Interviewer: The target is an N-acetyltransferase domain-containing protein from Actinocatenispora: MISVRPVPPDDAALTTLGVADPPPWALCLLAERDGTAVGCCVLTGAPPGPPGVVELVRIDTLVVLPGVAGAERALLTAAERFAARLGASAVLLAEYRPGIEVAGYRPTDDGYRKPLPQR

The starting binder is a nanobody, numbered sequentially: QVQLVESGGGLVQAGGSLRLSCAASGFSEPPLRMGWYRQAPGKEREFVAAIWTKSGSTYYADSVKGRFTISRDNAKNTVYLQMNSLKPEDTAVYYCAVIGSDPDDPLDLDYYWGQGTQVTVSS

Backbone model:
């Protein structure tokens, strides 16, 4: 079972997974399996604002350990749910990942975007 | 129902101090992160400071480091921003910003915003 939870930017698990020095405003998500960190992502983008001012949530970093099934999907799902709650119209993934098109991401001039249902 | 109540804004001369407060209520779990953003006329809203409630870790924008201090009262879900050595460029509407669980759907995280409090720093 993969669980995802937010952690502060200085959480030791982020450093262990090779994520250095996220911006202080970032929301960092940590994926765990049986209490062991197996992946993480760093969410940035437009500053949040009232109401529905966030256009885009950006995933700057997405790291998963090799061979951990479901960790990437769990992180993407959590990021997309958070972005939808903010009223964002899309999630932007900065770097290509194999198979990301099946998850609904399409190439753009600034990375890979997945449109979100508008609320 | 989640509510954020900001106070402490006002007019102050350059070099002066103000202390902002934000009281959070209506959360079913303690908020995860509490903080402040600001927006000056004609500018983008920018991050000022944040505190993570469990660890107590604090984070600041470079422009306010050494002058502003964020803190919180654990018992009251209240965050404070002590602003010292204020400059005219600190003039902005300051917004309390809270990340916490949605009381109606505790598995979802959401951002909550105050209505803002005006800080004006005169020369």
């Amino acid at each position: 079972m993969i669980s995802v939870r937010p952690v502060p930017p200085d959480d030791a698990a982020l450093t262990t997974l090779g994520v250095a020095d996220p911006p202080p405003w970032a929301l960092c998500l940590l994926a765990e399996r049986d209490g062991t960190a197996v992946g993480c992502c760093v969410l940035t983008g437009a500053p949040p604002g009232p109401p529905g001012v966030v256009e885009l949530v950006r995933i700057d970093t997405l790291v998963v350990l090799p061979g951990v099934a479901g960790a990437e999907r769990a992180l993407l799902t959590a990021a997309e749910r958070f972005a939808a709650r903010l009223g964002a119209s899309a999630v932007l993934l900065a770097e290509y990942r194999p198979g990301i098109e099946v998850a609904g991401y399409r190439p753009t001039d600034d990375g890979y975007r997945k449109p979100l249902p508008q609320r | 129902q989640v509510q954020l109540v900001e106070s402490g804004g006002g007019l102050v001369q350059a070099g002066g101090s103000l202390r902002l407060s934000c009281a959070a209520s209506g959360f079913s779990e303690p908020p995860l992160r509490m903080g402040w953003y600001r927006q000056a006329p004609g500018k983008e809203r920018e991050f000022v400071a944040a505190i993570w409630t469990k660890s107590g870790s604090t984070y600041y924008a470079d422009s306010v480091k050494g002058r502003f201090t964020i803190s919180r009262d654990n018992a009251k879900n209240t965050v404070y921003l002590q602003m010292n050595s204020l400059k005219p460029e600190d003039t902005a509407v300051y917004y309390c910003a809270v990340i916490g669980s949605d009381p109606d759907d505790p598995l979802d995280l959401d951002y909550y915003w105050g209505q803002g409090t005006q800080v004006t720093v005169s020369s």

Where do they meet?

Designer: On target strands carrying V4, P6 and L27, a helix bearing R81, F82 and R85, and proline-rich loops around P9, W25 and P48. All structures and binding outcomes here are computed, with no experiment behind them.

Interviewer: The starting design is our reference. What about L109I, in the binder's CDR3, where leucine touches target P6?

Designer: Predicted affinity is about the same, so the reference stays. Isoleucine keeps P6 and adds target F82, while binder D102 loses its salt bridge to target R85.

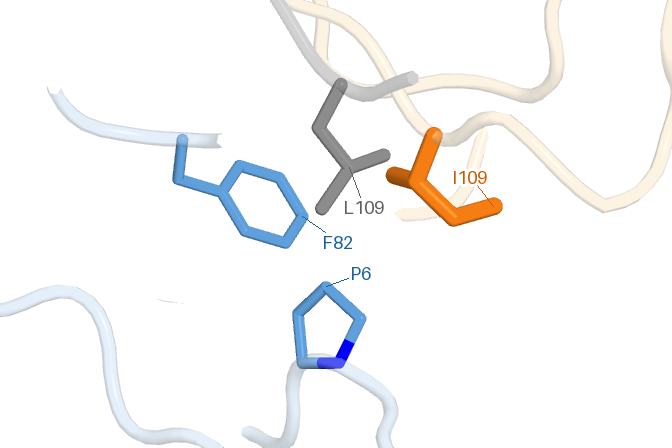
L109I beside target P6 and F82, with the old side chain gray, the new orange and the target blue. Throughout, dashed lines are the polar contacts of just the one model drawn; a bond that most other predictions lack is treated as absent in the text.

Interviewer: And Y59W/I99V? In CDR2, Y59 touches target P9 and P24 and hydrogen-bonds to D10; I99 grazes target L27.

Designer: Computed binding goes down. Tryptophan keeps those neighbors without the hydrogen bond, and valine still grazes L27. The larger ring may fit poorly, but neither mutation is isolated.

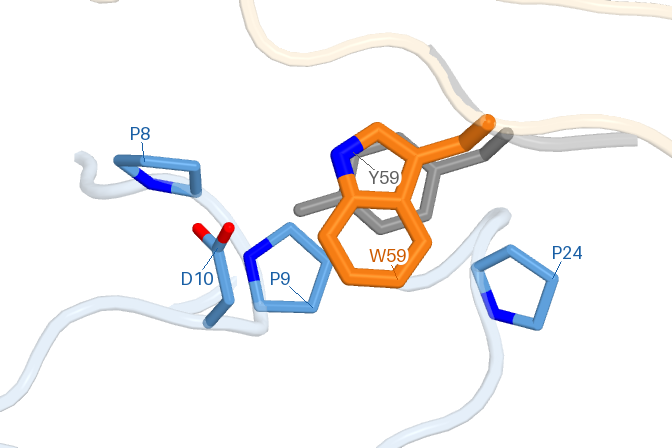
Y59W with target P8, P9, D10 and P24.

Interviewer: Y111R replaces a CDR3 ring lying against target P48, F82 and L86.

Designer: Predicted affinity holds level, and the reference stands. Arginine only brushes L86, and framework Y37 and W113 lose contacts too, so the tyrosine seems dispensable.

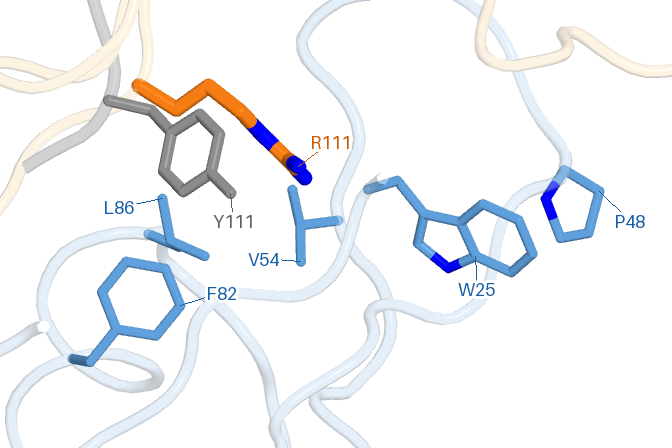
Y111R with target P48, F82 and L86.

Interviewer: What does L107A do? That leucine has no stable target contact.

Designer: Computed binding goes up, making this the reference. Alanine rests on target V4, although binder D102 and Y111 each lose a contact. A smaller side chain probably lets CDR3 approach the strand.

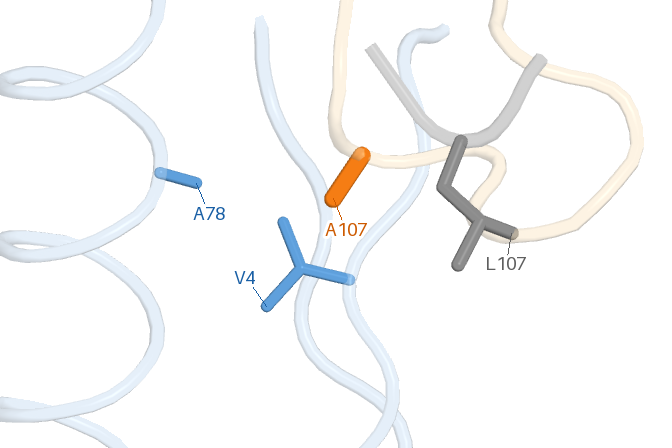
L107A near target V4 and A78, with the old binder laid onto the new pose.

Interviewer: Take P30I/P31I/S55T/D110K. Only D110 engages the target, through a salt bridge to R85.

Designer: Predicted affinity is higher, and all four carry forward. Lysine lies against R85 despite their like charges, the other three remain uninvolved, and binder Y111 regains target F82. These contacts don't explain the gain.

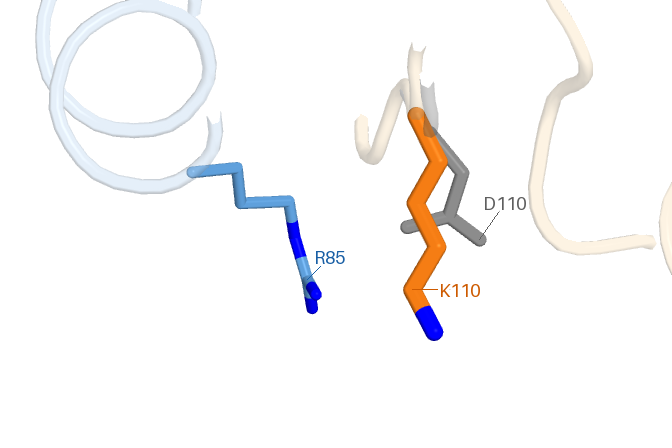
D110K beside target R85.

Interviewer: How about R33P/Y59W/A107W/L109F? R33, in CDR1, hydrogen-bonds to the target's W25 backbone. Y59 covers target P8 to D10 and P24, A107 meets V4, and L109 meets P6, L27 and F82.

Designer: Computed binding goes down sharply, and no reliable pose emerges. Proline cannot supply arginine's hydrogen bond, and three larger rings may crowd the interface, but the culprit is unknown.

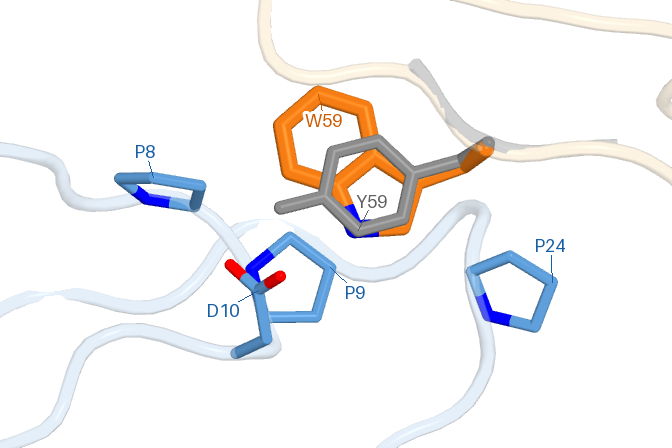
Y59W with target P8, P9, D10 and P24, the mutant laid onto the earlier design's pose.

Interviewer: D108A removes an aspartate that forms salt bridges with target R81 and R85.

Designer: Predicted affinity is lower. Alanine hardly reaches either arginine, suggesting that this positive patch favors a negative partner.

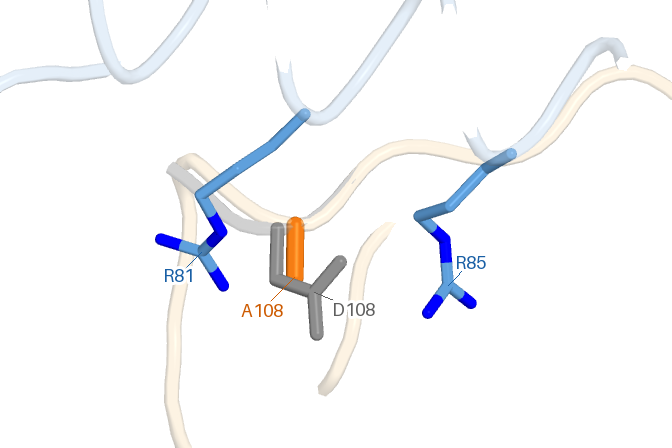
D108A with target R81 and R85.

Interviewer: What of L32F/K110Y? L32 touches target P6, and K110 lies beside target R85.

Designer: Computed binding goes up, and this becomes the reference. Phenylalanine adds target L27, while tyrosine hydrogen-bonds to R85 without repelling it. Binder P106 meets target R5, and the A107 and L109 backbones hydrogen-bond to target V4 and R85 respectively. Relieving the repulsion plausibly helps, though either mutation could contribute.

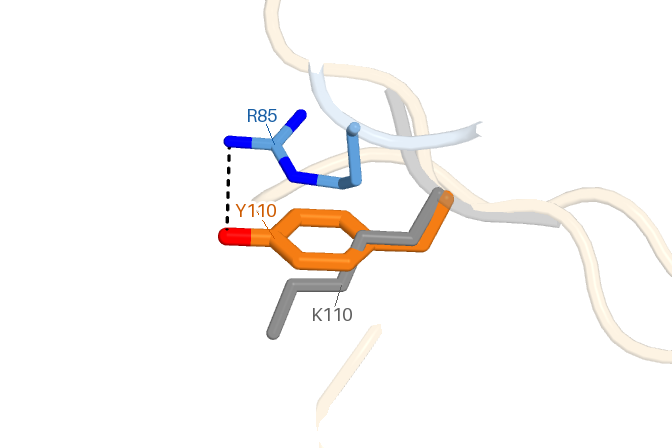
K110Y beside target R85.

Interviewer: Consider R33K/L109P. R33 holds the target's W25 backbone; L109 touches target P6, L27, F82 and R85.

Designer: Predicted affinity is much lower. Lysine merely skims W25 and A26, and proline keeps only P6. Lysine's shorter reach and proline's missing backbone NH could both cost hydrogen bonds.

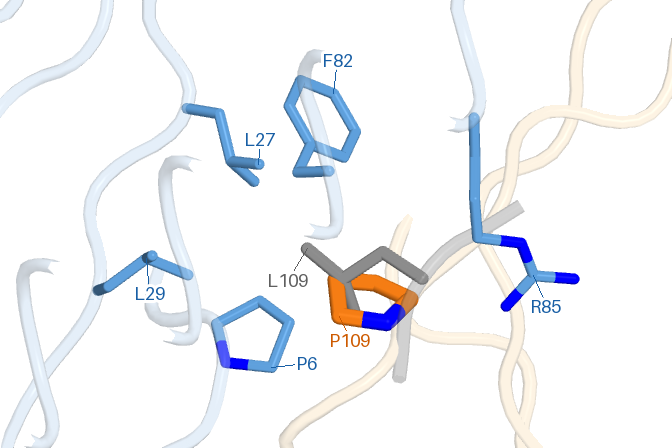
L109P with target P6, L27, F82 and R85.

Interviewer: And I99L, at a CDR3 position currently without a lasting contact?

Designer: Computed binding is essentially unchanged, so I99 stays. Leucine reaches target F82, but an extra contact need not bring a gain.

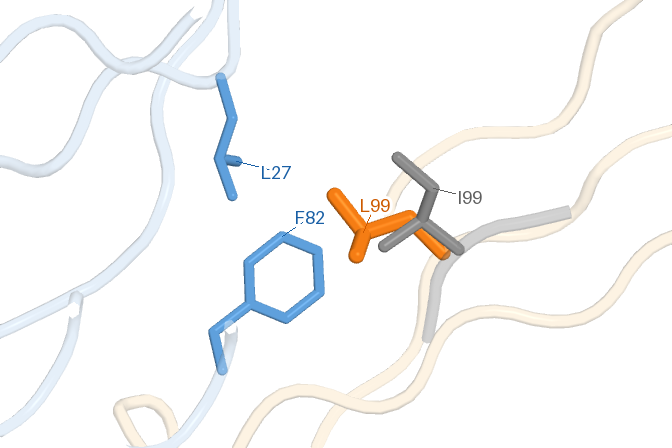
I99L with target L27 and F82.

Interviewer: In P106D/L109Y, the proline starts against target R5, and the leucine against target P6, L27, F82 and R85.

Designer: Computed binding goes down steeply. The backbone of D106 bonds to target R81, while tyrosine leaves L27 and F82 to bond with the target's V4 and R5 backbone. Binder A107 loses V4, so the loop appears displaced.

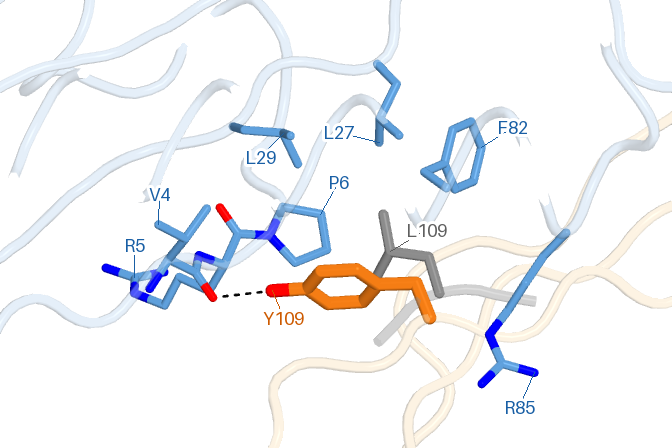
L109Y with target V4, R5, P6, L27 and F82.

Interviewer: How does F32L/R33D/K54S/I99L fare? F32 touches target P6 and L27, R33 bonds to target W25, and K54 and I99 have no stable partners.

Designer: Predicted affinity is lower. L32 keeps only P6, L99 grazes target L27 and F82, and D33 and S54 hold nothing. I suspect R33D, since aspartate's side chain cannot donate arginine's hydrogen bond.

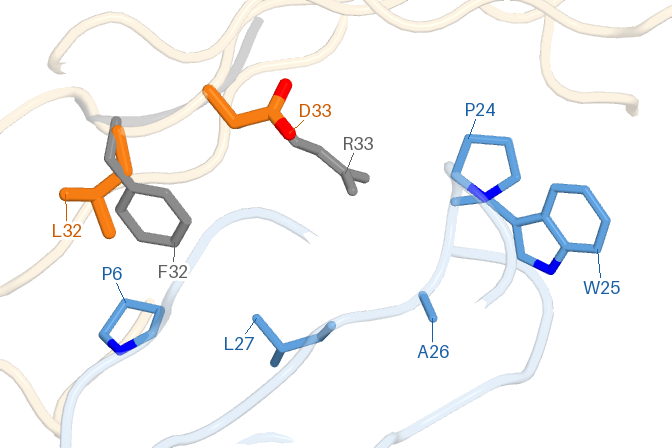
F32L and R33D with target P6, W25 and L27.

Interviewer: What about F32M/Y59A/D108R/L109F? The old residues cover target P6 and L27, the P8 to D10 loop and P24, the helix arginines, and the F82 patch, respectively.

Designer: Computed binding goes down a long way. M32 retains just P6, A59 just P24, and R108 nothing, while F109 adds target L29 but loses the backbone bond to R85. Lost packing and charge reversal are both plausible causes.

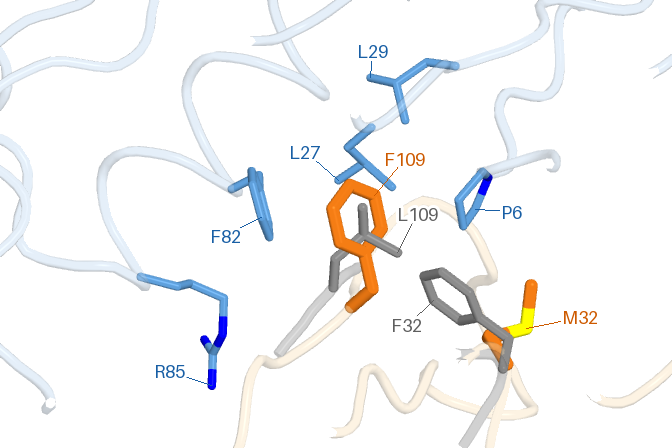
L109F and F32M with target P6, L27, L29, F82 and R85.

Interviewer: And L109Y alone, replacing the leucine against target P6, L27, F82 and R85?

Designer: Predicted affinity is far lower. Tyrosine touches P6, L29 and F82 but gives up L27 and the R85 bond. This hydrophobic patch apparently suits a compact aliphatic group better than a bulky, hydroxyl-bearing ring.

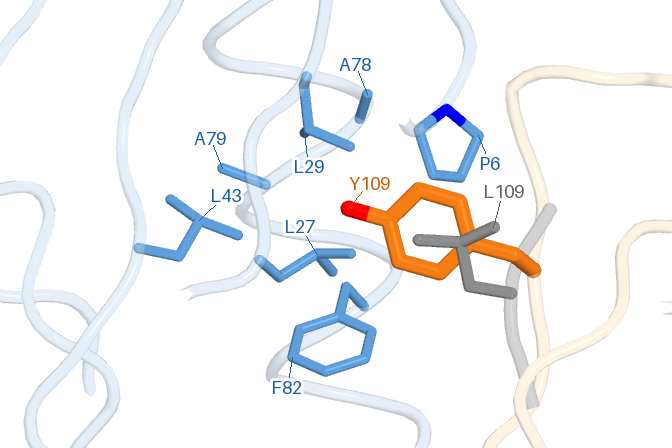
L109Y with target P6, L27, L29 and F82.

Interviewer: R33K/D105L changes the partner of the target's W25 backbone and a salt bridge to target R81.

Designer: Computed binding goes down. Lysine only brushes target P24 to A26, leucine finds no partner, and binder A107 loses its backbone bond to target V4. Either lost polar anchor could be responsible.

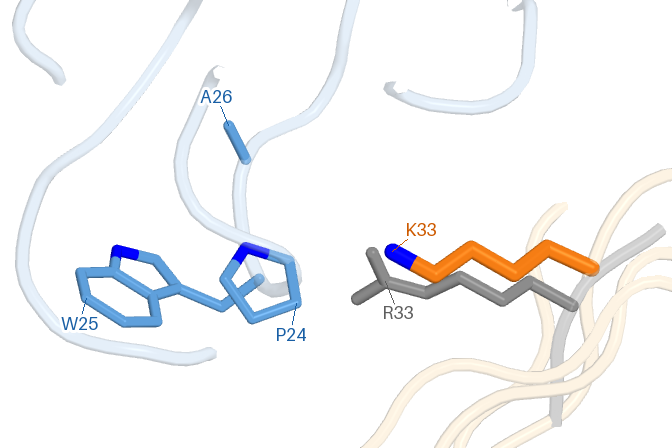
R33K with target P24, W25 and A26.

Interviewer: Consider F32L/Y59F/L109I/Y111M. F32 touches target P6 and L27; Y59 covers P8 to D10 and P24; L109 meets P6, L27, F82 and R85; Y111 meets P48, F82 and L86.

Designer: Predicted affinity is higher, so all four are kept. L32 gives up L27, I109 preserves leucine's contacts, and M111 rests on target P47 and F82. F59 keeps its packing while binder S57 takes over hydrogen bonding to D10. Y110 loses its hydrogen bond to target R85. The fit may be better overall, but no single mutation earns the credit.

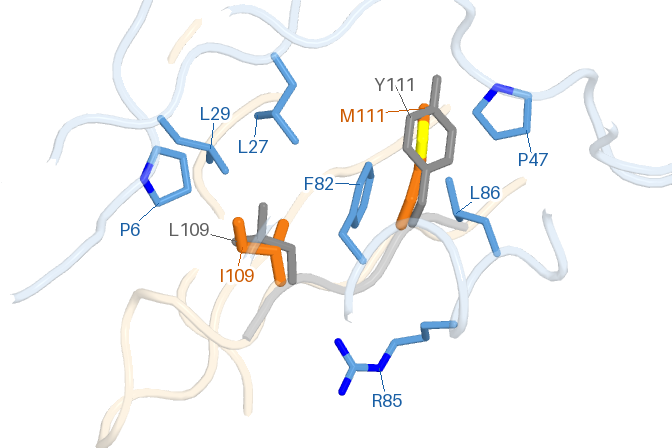
L109I and Y111M with target P6, L27, P47, F82 and R85.

Interviewer: Which design comes out best?

Designer: That last mutant, P30I/P31I/S55T/Y59F/L107A/L109I/D110Y/Y111M relative to the start, with much higher predicted affinity and a confidently modelled interface: QVQLVESGGGLVQAGGSLRLSCAASGFSEIILRMGWYRQAPGKEREFVAAIWTKTGSTFYADSVKGRFTISRDNAKNTVYLQMNSLKPEDTAVYYCAVIGSDPDDPADIYMYWGQGTQVTVSS

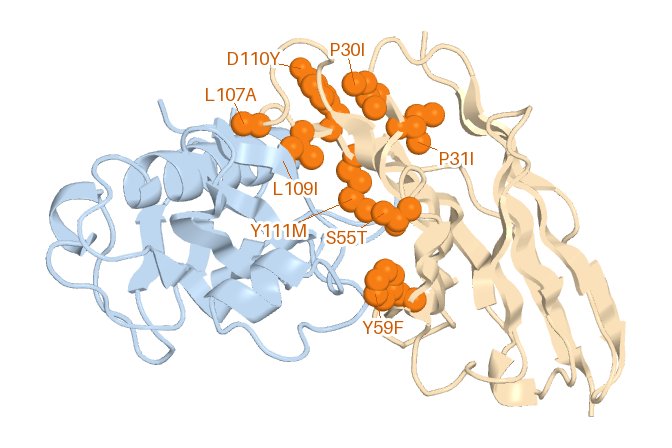
The final complex, target pale blue and binder pale orange, with side chains that differ from the start as orange spheres.

Interviewer: What does this target want from a binder?

Designer: The predictions favor a CDR3 with small alanine at 107 against target V4, aspartate at 108 facing the helix arginines, and leucine or isoleucine at 109 on target P6, L27 and F82. With less direct evidence, they favor tyrosine at 110, arginine at 33 for the target's W25 backbone, and phenylalanine or tyrosine at 59; position 111 is more tolerant. Binder F47, W52 and W113 keep their rings against the target's proline-rich loops, though none is varied.

The clearest things to avoid are tyrosine at 109 and losing the charge at 108. Replacing R33, putting tryptophan or alanine at 59, or putting proline or phenylalanine at 109 also accompanies lower predicted affinity, though always alongside other mutations.